The nanobody covers a mixed surface on LiaR, a bacterial transcriptional regulatory protein. In the middle lies an extended stretch of chain that offers both backbone hydrogen bonds and nonpolar side chains. Helices rich in arginine and glutamate flank it.

Target sequence: MLTECKEHRLIVASEYALDREAICRILKPCKDIKIIALVSKSKELQRLISRRIEAELLLLDADMKKLDLIKILRLIRKELPSLKVLLLFSKYDEEKVIRALCAGALGYILKNADSSEFLKSVRALLSGEVWIPRKTMAKVISGFSSCFVGKEAVSF

Starting nanobody: QVQLQESGGGLVMTGGSLRLSCAVSGRTISDLMMAWFRQAPGKEREFVSGMSWDGKSTYSADSVKDRFTISRDKTKNTVYLQMNSLKPEDTAVYYCAANYSEDPYELFRSLYYGYWGQGTQVTVSS

Backbone model:
Amino acid sequence: MLTECKEHRLIVASEYALDREAICRILKPCKDIKIIALVSKSKELQRLISRRIEAELLLLDADMKKLDLIKILRLIRKELPSLKVLLLFSKYDEEKVIRALCAGALGYILKNADSSEFLKSVRALLSGEVWIPRKTMAKVISGFSSCFVGKEAVSF
Amino acid sequence: QVQLQESGGGLVMTGGSLRLSCAVSGRTISDLMMAWFRQAPGKEREFVSGMSWDGKSTYSADSVKDRFTISRDKTKNTVYLQMNSLKPEDTAVYYCAANYSEDPYELFRSLYYGYWGQGTQVTVSS
């Protein structure tokens, strides 16, 4: 019976305790989800990634103090390529969002989203989907060749 | 994957002592914030004692502060709870818990722990 339920292990990285508590309470009814790390500082997150903590999804507050978002995403790609990233933004910042998605984040959500939308975004990423509004996806697609050429298209 | 296994529970008389052990596998305890919780029948799980990931800070609930001591042995990768001067109200299932958090504020809430042992029963008789 110990192996009958697939457990999804998550990391929550957000600066404020109230935000982390809210996320934990929203996810608490999901018996298949275990939050194994709660991180308030960018340096702490870097240490978890470097220690190769076995997690499936990172919920990452893109507005954390002293966070270099692109550097963190590149470190994840190098050290934990299976770790999926959902970004949390206080405000939409098109350039920052697009750069982060090109760097490997699989979606974003605004912090003013309700708990139902938040849950759907988590479930989408855990199921192997992305969570990107259509308008933002169109812009990522139009810039995709530069992201792709920087990674994969050149290797063909 | 981190796994926790408690041992050392049992029946003891009021005023007696027990030492609980939590063996940790899959990761070094030097990476983990560790805590003991307990749950009496019909009650919510409550914090007993905890230790920061670097082992330098420990915390205990007021009800056990003078009687229970958390410690660890890094060579055995094991966390302990020494329980002295036991009282009937200490009767509960005791759980070992862990997460990767470095923030001591988060030691006190069961909500914040992702790894749990199966529990060990402690019964204090009068």
């Amino acid at each position: 019976m110990l192996t009958e339920c697939k457990e999804h292990r998550l990391i929550v990285a957000s600066e404020y305790a109230l935000d982390r508590e809210a996320i934990c309470r929203i996810l608490k009814p999901c018996k298949d989800i275990k939050i194994i790390a709660l991180v308030s500082k960018s340096k702490e997150l870097q240490r978890l990634i470097s220690r190769r903590i076995e997690a499936e999804l990172l919920l990452l507050d893109a507005d954390m103090k002293k966070l270099d978002l692109i550097k963190i995403l590149r470190l994840i790609r190098k050290e934990l390529p299976s770790l999926k990233v959902l970004l949390l933004f206080s405000k939409y910042d098109e350039e920052k969002v697009i750069r982060a998605l090109c760097a490997g984040a699989l979606g974003y959500i605004l912090k003013n989203a309700d708990s139902s939308e938040f849950l759907k975004s988590v479930r989408a990423l855990l199921s192997g989907e992305v969570w990107i509004p259509r308008k933002t996806m169109a812009k990522v697609i139009s810039g995709f060749s530069s992201c792709f050429v920087g990674k994969e298209a050149v290797s063909f | 994957q981190v796994q926790l296994q408690e041992s050392g529970g049992g029946l003891v008389m009021t005023g007696g002592s027990l030492r609980l052990s939590c063996a940790v596998s899959g990761r070094t305890i030097s990476d983990l914030m560790m805590a003991w919780f307990r749950q009496a029948p019909g009650k919510e799980r409550e914090f007993v004692s905890g230790m920061s990931w670097d082992g330098k800070s420990t915390y205990s609930a007021d009800s056990v502060k003078d009687r229970f001591t958390i410690s660890r042995d890094k060579t055995k990768n094991t966390v302990y709870l020494q329980m002295n001067s036991l009282k009937p109200e200490d009767t509960a299932v005791y759980y070992c818990a862990a997460n990767y958090s470095e923030d001591p504020y988060e030691l006190f809430r069961s909500l914040y722990y992702g790894y749990w042992g199966q529990g060990t029963q402690v019964t204090v008789s009068s």

Every structure and binding outcome here comes from computation, not from experiment. Residues are numbered sequentially along each chain, without an antibody numbering scheme.

The binder's third complementarity-determining loop, CDR3, supplies most of the starting interface, with help from CDR1. Each candidate mutates the working design, meaning the best binder so far, and is compared with it.

## Candidate 1: Ser101Asn

Ser101, in CDR3, hydrogen-bonds to the backbone of target Leu38. Replacing it with asparagine is predicted to weaken binding greatly, and the binder can no longer be placed reliably. Both side chains are polar, but the longer amide probably cannot fit where the hydroxyl does.

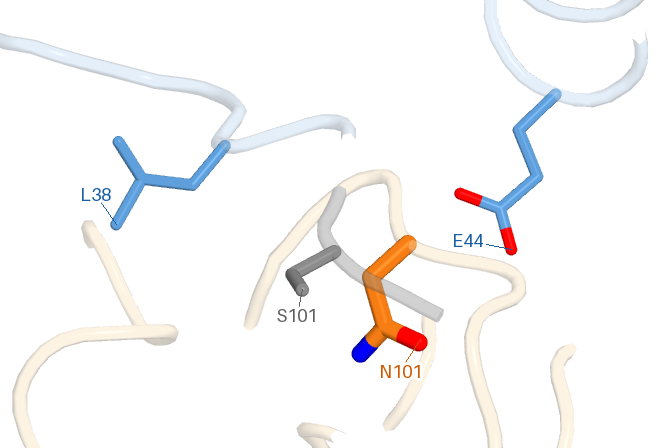
Ser101Asn beside target Leu38 and Glu44, with the old side chain gray, the new one orange and target residues blue. Throughout, dashed lines are the polar contacts of just the one model drawn; some don't hold up in repeat predictions, and the text doesn't count them.

## Candidate 2: Arg27Leu and Tyr100Val

Arg27, in CDR1, hydrogen-bonds to the backbone of target Arg51. Tyr100, in CDR3, pairs its backbone with target Ile36 and rests against Ile36, Ala37, Leu48 and Ile53. Predicted affinity falls steeply, with no dependable model of the complex. Leucine cannot make arginine's hydrogen bond, and valine may be too short for the nonpolar patch, so either could be responsible.

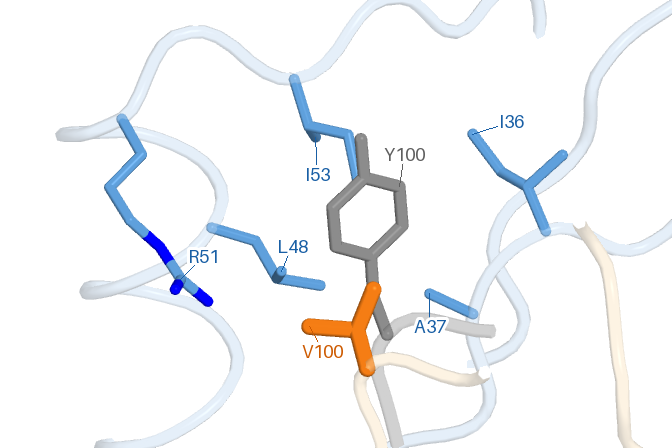
Tyr100Val with target Ile36, Ala37, Leu48, Arg51 and Ile53.

## Candidate 3: Glu106Tyr

Glu106, in CDR3, forms a salt bridge with target Arg20 and touches Leu38. Tyrosine is predicted to strengthen binding and enters the working design. It hydrogen-bonds to target Arg20 and keeps the Leu38 contact. An aromatic ring plausibly suits the leucine better than a carboxylate, which is costly to strip of water.

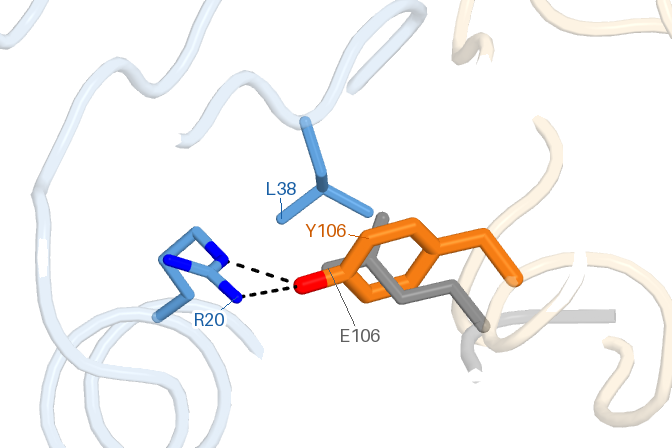
Glu106Tyr with target Arg20 and Leu38.

## Candidate 4: Tyr100Glu and Gly114Tyr

These CDR3 positions make backbone hydrogen bonds with target Ile36 and Ile35, respectively. The pair brings a large fall in predicted affinity and leaves the binder's position uncertain. A charge on the nonpolar patch and a ring crowding the paired backbones are both plausible causes.

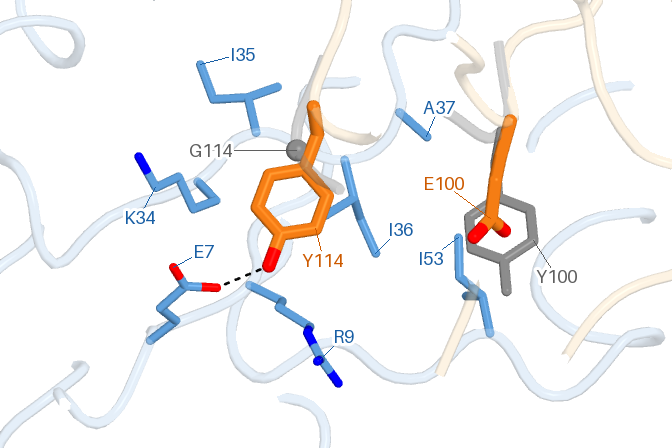
Tyr100Glu and Gly114Tyr near target Arg9, Lys34, Ile35, Ile36 and Ile53.

## Candidate 5: Tyr100Leu

Here Tyr100, which lies against target Ile36, Leu48 and Ile53, changes alone. Predicted affinity is essentially unchanged, and the working design keeps tyrosine. Leucine preserves the backbone bond and both isoleucine contacts, loses target Leu48 and adds a backbone hydrogen bond to Arg51. Nearby, binder Asp31 trades its salt bridge with that arginine for a hydrogen bond. A sizeable nonpolar side chain seems sufficient at position 100, even without a ring.

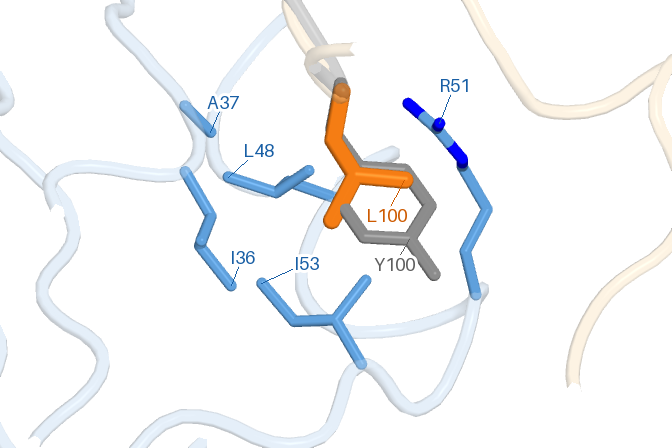
Tyr100Leu with target Ile36, Ala37, Leu48, Arg51 and Ile53.

## Candidate 6: Arg27Lys and Glu102Asn

Arg27 bonds to the backbone of target Arg51. Glu102, in CDR3, forms salt bridges with target Arg47 and Arg51 but also sits against the like-charged Glu44. Together the mutations are predicted to weaken binding. Lys27 only grazes target Arg51, and Asn102 only grazes target Arg47. The lost polar bonds probably outweigh any relief from charge repulsion.

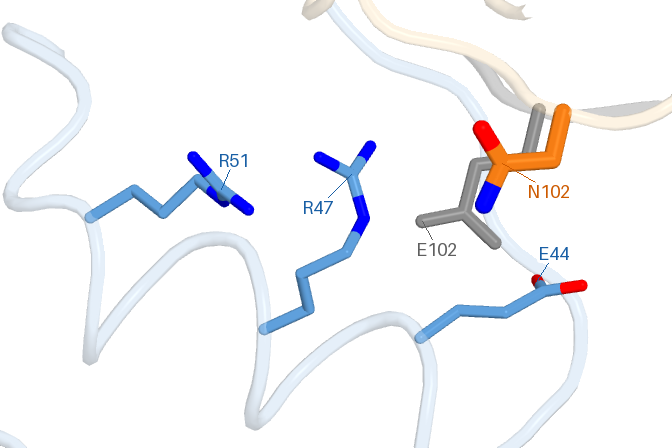
Glu102Asn with target Glu44, Arg47 and Arg51.

## Candidate 7: Arg27Asp and Tyr113Trp

This candidate reverses the charge of Arg27, partner of the target Arg51 backbone, and enlarges CDR3's Tyr113, which just brushes target Ile35. Predicted affinity falls sharply. Asp27 loses the hydrogen bond and makes only faint contact with target Ile53, while Trp113 remains peripheral. Aspartate's side chain cannot donate to a backbone carbonyl, a likely cost, though tryptophan may also disturb the loop.

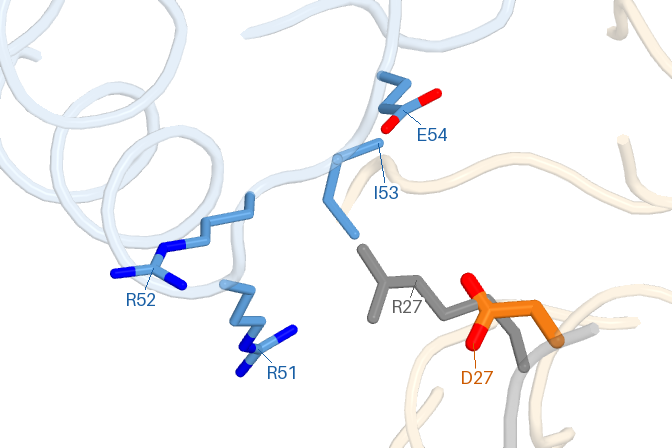
Arg27Asp with target Arg51, Arg52, Ile53 and Glu54.

## Candidate 8: Tyr100Phe and Asp103Ser

Tyr100 covers the nonpolar patch around target Ile36, while Asp103, also in CDR3, scarcely reaches target Glu44. Predicted affinity holds steady, and neither mutation is kept. Phe100 retains the backbone bond and contacts with target Ile36 and Ile53, though not Leu48, and Ser103 stays marginal. The tyrosine hydroxyl appears dispensable, as leucine also suggests.

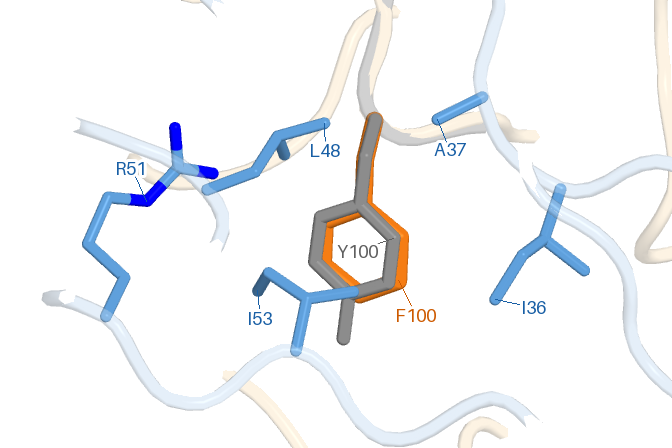
Tyr100Phe with target Ile36, Ala37, Leu48, Arg51 and Ile53.

## Candidate 9: Lys56Arg and Leu111Ile

Lys56, in CDR2, has no lasting contact with LiaR, and Leu111, in CDR3, leans on target Cys24 and Lys28. Predicted affinity rises, so both mutations are carried forward. Arg56 remains off the interface, and Ile111 touches the same residues as leucine. Binder Arg109 no longer sits close to the like-charged target Arg25, which may help, but the mutated residues' own contacts do not explain the gain.

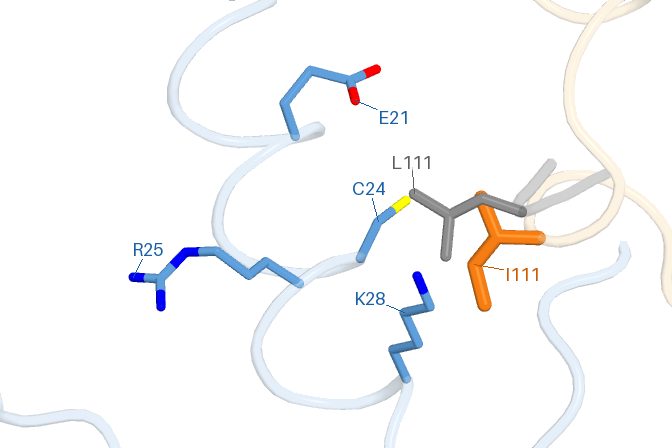
Leu111Ile with target Glu21, Cys24, Arg25 and Lys28.

## Candidate 10: Ser101Thr and Tyr115Pro

Ser101 bonds to the backbone of target Leu38, and Tyr115, at the end of CDR3, lies against target Arg9 and Ile36. The mutations are predicted to weaken binding severely, and no trustworthy arrangement emerges. Threonine's extra methyl may crowd a tight site, while proline removes the aromatic surface and could distort the backbone beside binder Gly114.

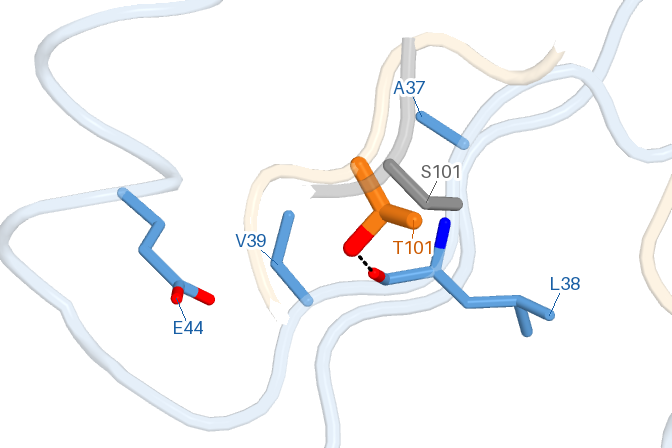
Ser101Thr with target Ala37, Leu38, Val39 and Glu44.

## Candidate 11: Arg27Asp and Gly114Asp

In the working design, Arg27 now bonds to the backbones of target Arg51 and Arg52, and Gly114 pairs with target Ile35. With two aspartates, predicted affinity falls a long way and the complex cannot be modelled with confidence. Losing arginine's bonds and forcing a charged side chain against the target strand could each contribute.

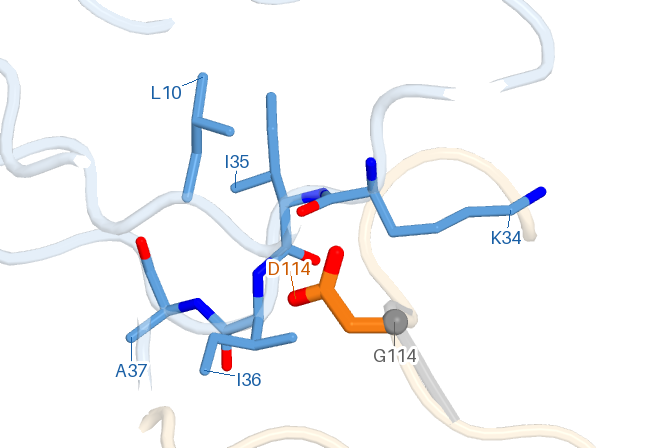
Gly114Asp, laid onto the earlier design's pose, with target Leu10, Lys34, Ile35, Ile36 and Ala37.

## Candidate 12: Tyr106Glu and Ser110Asp

Tyr106 hydrogen-bonds to target Arg20 and lies against both it and Leu38, while Ser110, also in CDR3, has no consistent partner. This pair is predicted to weaken binding. Glu106 recovers its salt bridge, Asp110 only skims target Lys28, and binder Tyr100 and Tyr115 each lose a packing contact, although other contacts appear. The result agrees with the earlier preference for tyrosine at 106, but Asp110 may share the cost.

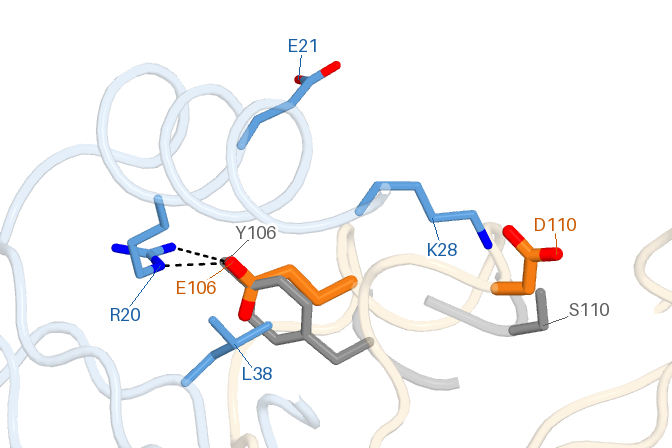
Tyr106Glu and Ser110Asp with target Arg20, Glu21, Lys28 and Leu38.

## Candidate 13: Arg27Ser and Gly114Ile

Both old residues bond to the target's backbone, Arg27 at Arg51 and Arg52, and Gly114 at Ile35. A steep fall in predicted affinity follows, without a reliable placement. Serine is probably too short to stand in for arginine, and branched isoleucine may block the close approach that glycine allows.

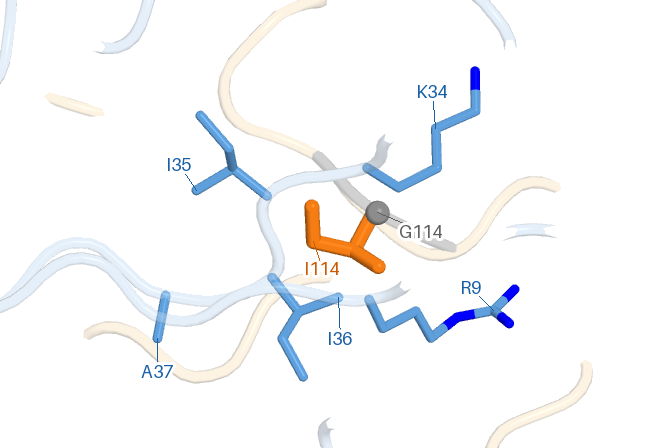
Gly114Ile, laid onto the earlier design's pose, with target Arg9, Lys34, Ile35, Ile36 and Ala37.

## Candidate 14: Ser101Leu and Arg109Leu

Ser101 bonds to the backbone of target Leu38, and Arg109, in CDR3, forms a salt bridge with target Glu21. The two leucines are predicted to weaken binding greatly, and the new contacts are too uncertain to read. Neither side chain can replace the polar bond it removes, which probably matters more than the added nonpolar surface.

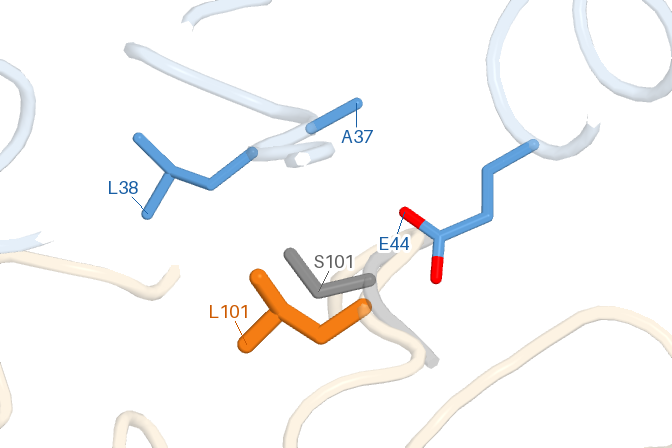
Ser101Leu with target Ala37, Leu38 and Glu44.

## Candidate 15: Arg27Trp and Glu102Thr

Arg27 bonds to the backbones of target Arg51 and Arg52, while Glu102 contacts target Glu44 and forms a salt bridge with Arg47. Predicted affinity falls. Trp27 lies against target Arg51 and Ile53 without the hydrogen bonds, Thr102 hydrogen-bonds to target Glu44, and binder Asp31 picks up a salt bridge with target Arg47. These new contacts apparently do not make up for the old ones.

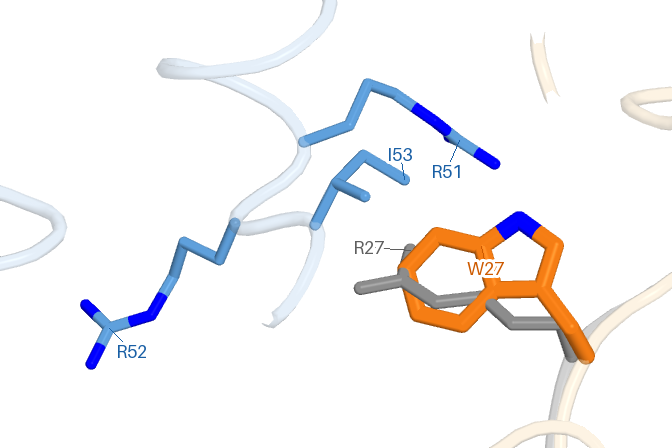
Arg27Trp with target Arg51, Arg52 and Ile53.

## Candidate 16: Met33Gln and Glu102Tyr

Met33, in CDR1, makes no persistent contact, and Glu102 sits between an attracting Arg47 and a repelling Glu44 on the target. The pair is predicted to strengthen binding and joins the working design. Tyr102 nestles against target Val39, Glu44, Arg47 and Leu48 and hydrogen-bonds to Arg47, which binder Trp53 now touches too. Broader packing without charge repulsion is a plausible reason, but Gln33, though off the interface, could act indirectly.

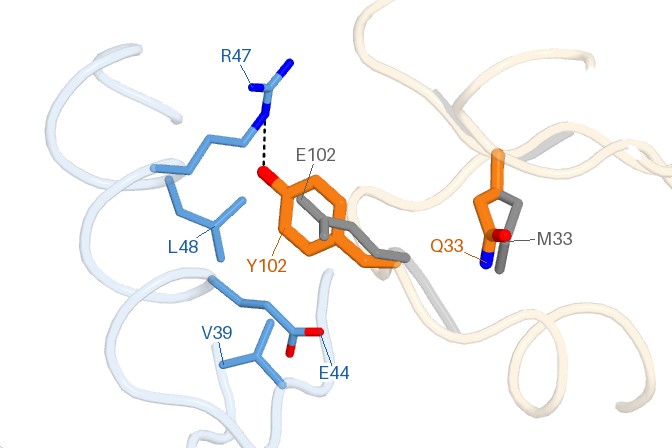
Glu102Tyr and Met33Gln with target Val39, Glu44, Arg47 and Leu48.

## Candidate 17: Tyr102Glu and Tyr105Ile

Tyr102, lying against target Val39, Glu44, Arg47 and Leu48, returns to glutamate. CDR3's Tyr105, which lightly touches target Glu21, becomes isoleucine. Predicted affinity stays about level, and the working design is unchanged. Glu102 regains its salt bridge and its like-charged neighbour, while Ile105 makes no stable contact. This cautions against crediting Tyr102 alone for the previous gain: Gln33 may contribute, or Ile105 may offset a loss.

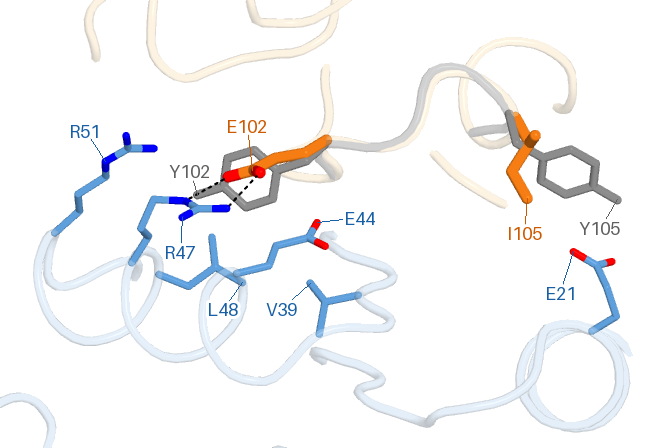
Tyr102Glu and Tyr105Ile with target Glu21, Val39, Glu44, Arg47, Leu48 and Arg51.

## Candidate 18: Ile111Trp

Ile111 rests against target Lys28 in the working design. With tryptophan, predicted affinity falls sharply. The ring contacts target Glu21, Cys24 and Leu38 instead, and the binder shifts. Its Arg27 loses the bond to target Arg52, and its Tyr102 leaves target Val39 and Glu44. The bulky ring seems to gain local contacts at the expense of distant ones.

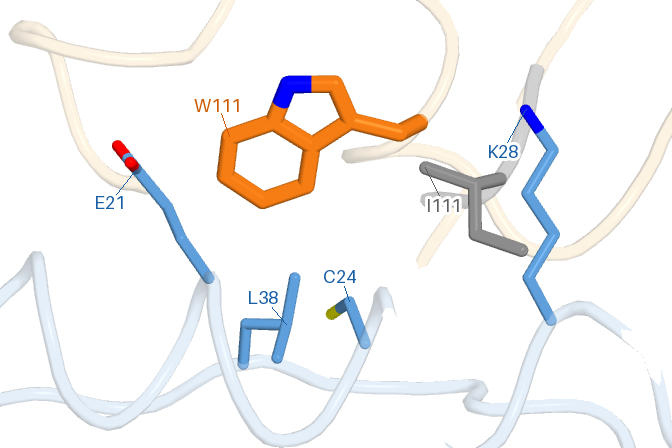
Ile111Trp with target Glu21, Cys24, Lys28 and Leu38.

## The final design and what LiaR favors

The best design is candidate 16, carrying Met33Gln, Lys56Arg, Glu102Tyr, Glu106Tyr and Leu111Ile. Its interface is modelled confidently, and its predicted affinity is far above that of the starting nanobody.

Final nanobody: QVQLQESGGGLVMTGGSLRLSCAVSGRTISDLQMAWFRQAPGKEREFVSGMSWDGRSTYSADSVKDRFTISRDKTKNTVYLQMNSLKPEDTAVYYCAANYSYDPYYLFRSIYYGYWGQGTQVTVSS

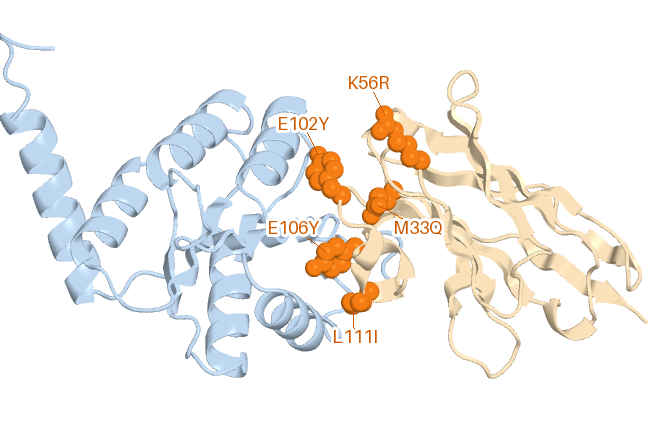
The whole final complex, with the target pale blue, the binder pale orange and side chains that differ from the start as orange spheres.

The predictions favor a binder that hydrogen-bonds to LiaR's backbone, through positions 100, 101 and 114 at target Ile36, Leu38 and Ile35, and through Arg27 at target Arg51 and Arg52. Position 100 suits a sizeable hydrophobic residue, with tyrosine, phenylalanine and leucine about equal, and position 101 favors serine. Gly114 and Arg27 are best kept, although their replacements all come paired with other mutations.

On the flanking helices, the predictions favor tyrosine at 106 and, less certainly, at 102, where it can both cover nonpolar surface and hydrogen-bond to a target arginine. Position 111 suits a medium-sized aliphatic side chain. Binder Arg109, Tyr112 and Tyr115 add a salt bridge and further packing, though their individual worth is untested. The changes to avoid, by these predictions, are larger residues at 101 or 114, a bulky ring at 111, and probably a short or acidic residue at 100 or the loss of arginine's long hydrogen-bond donor at 27.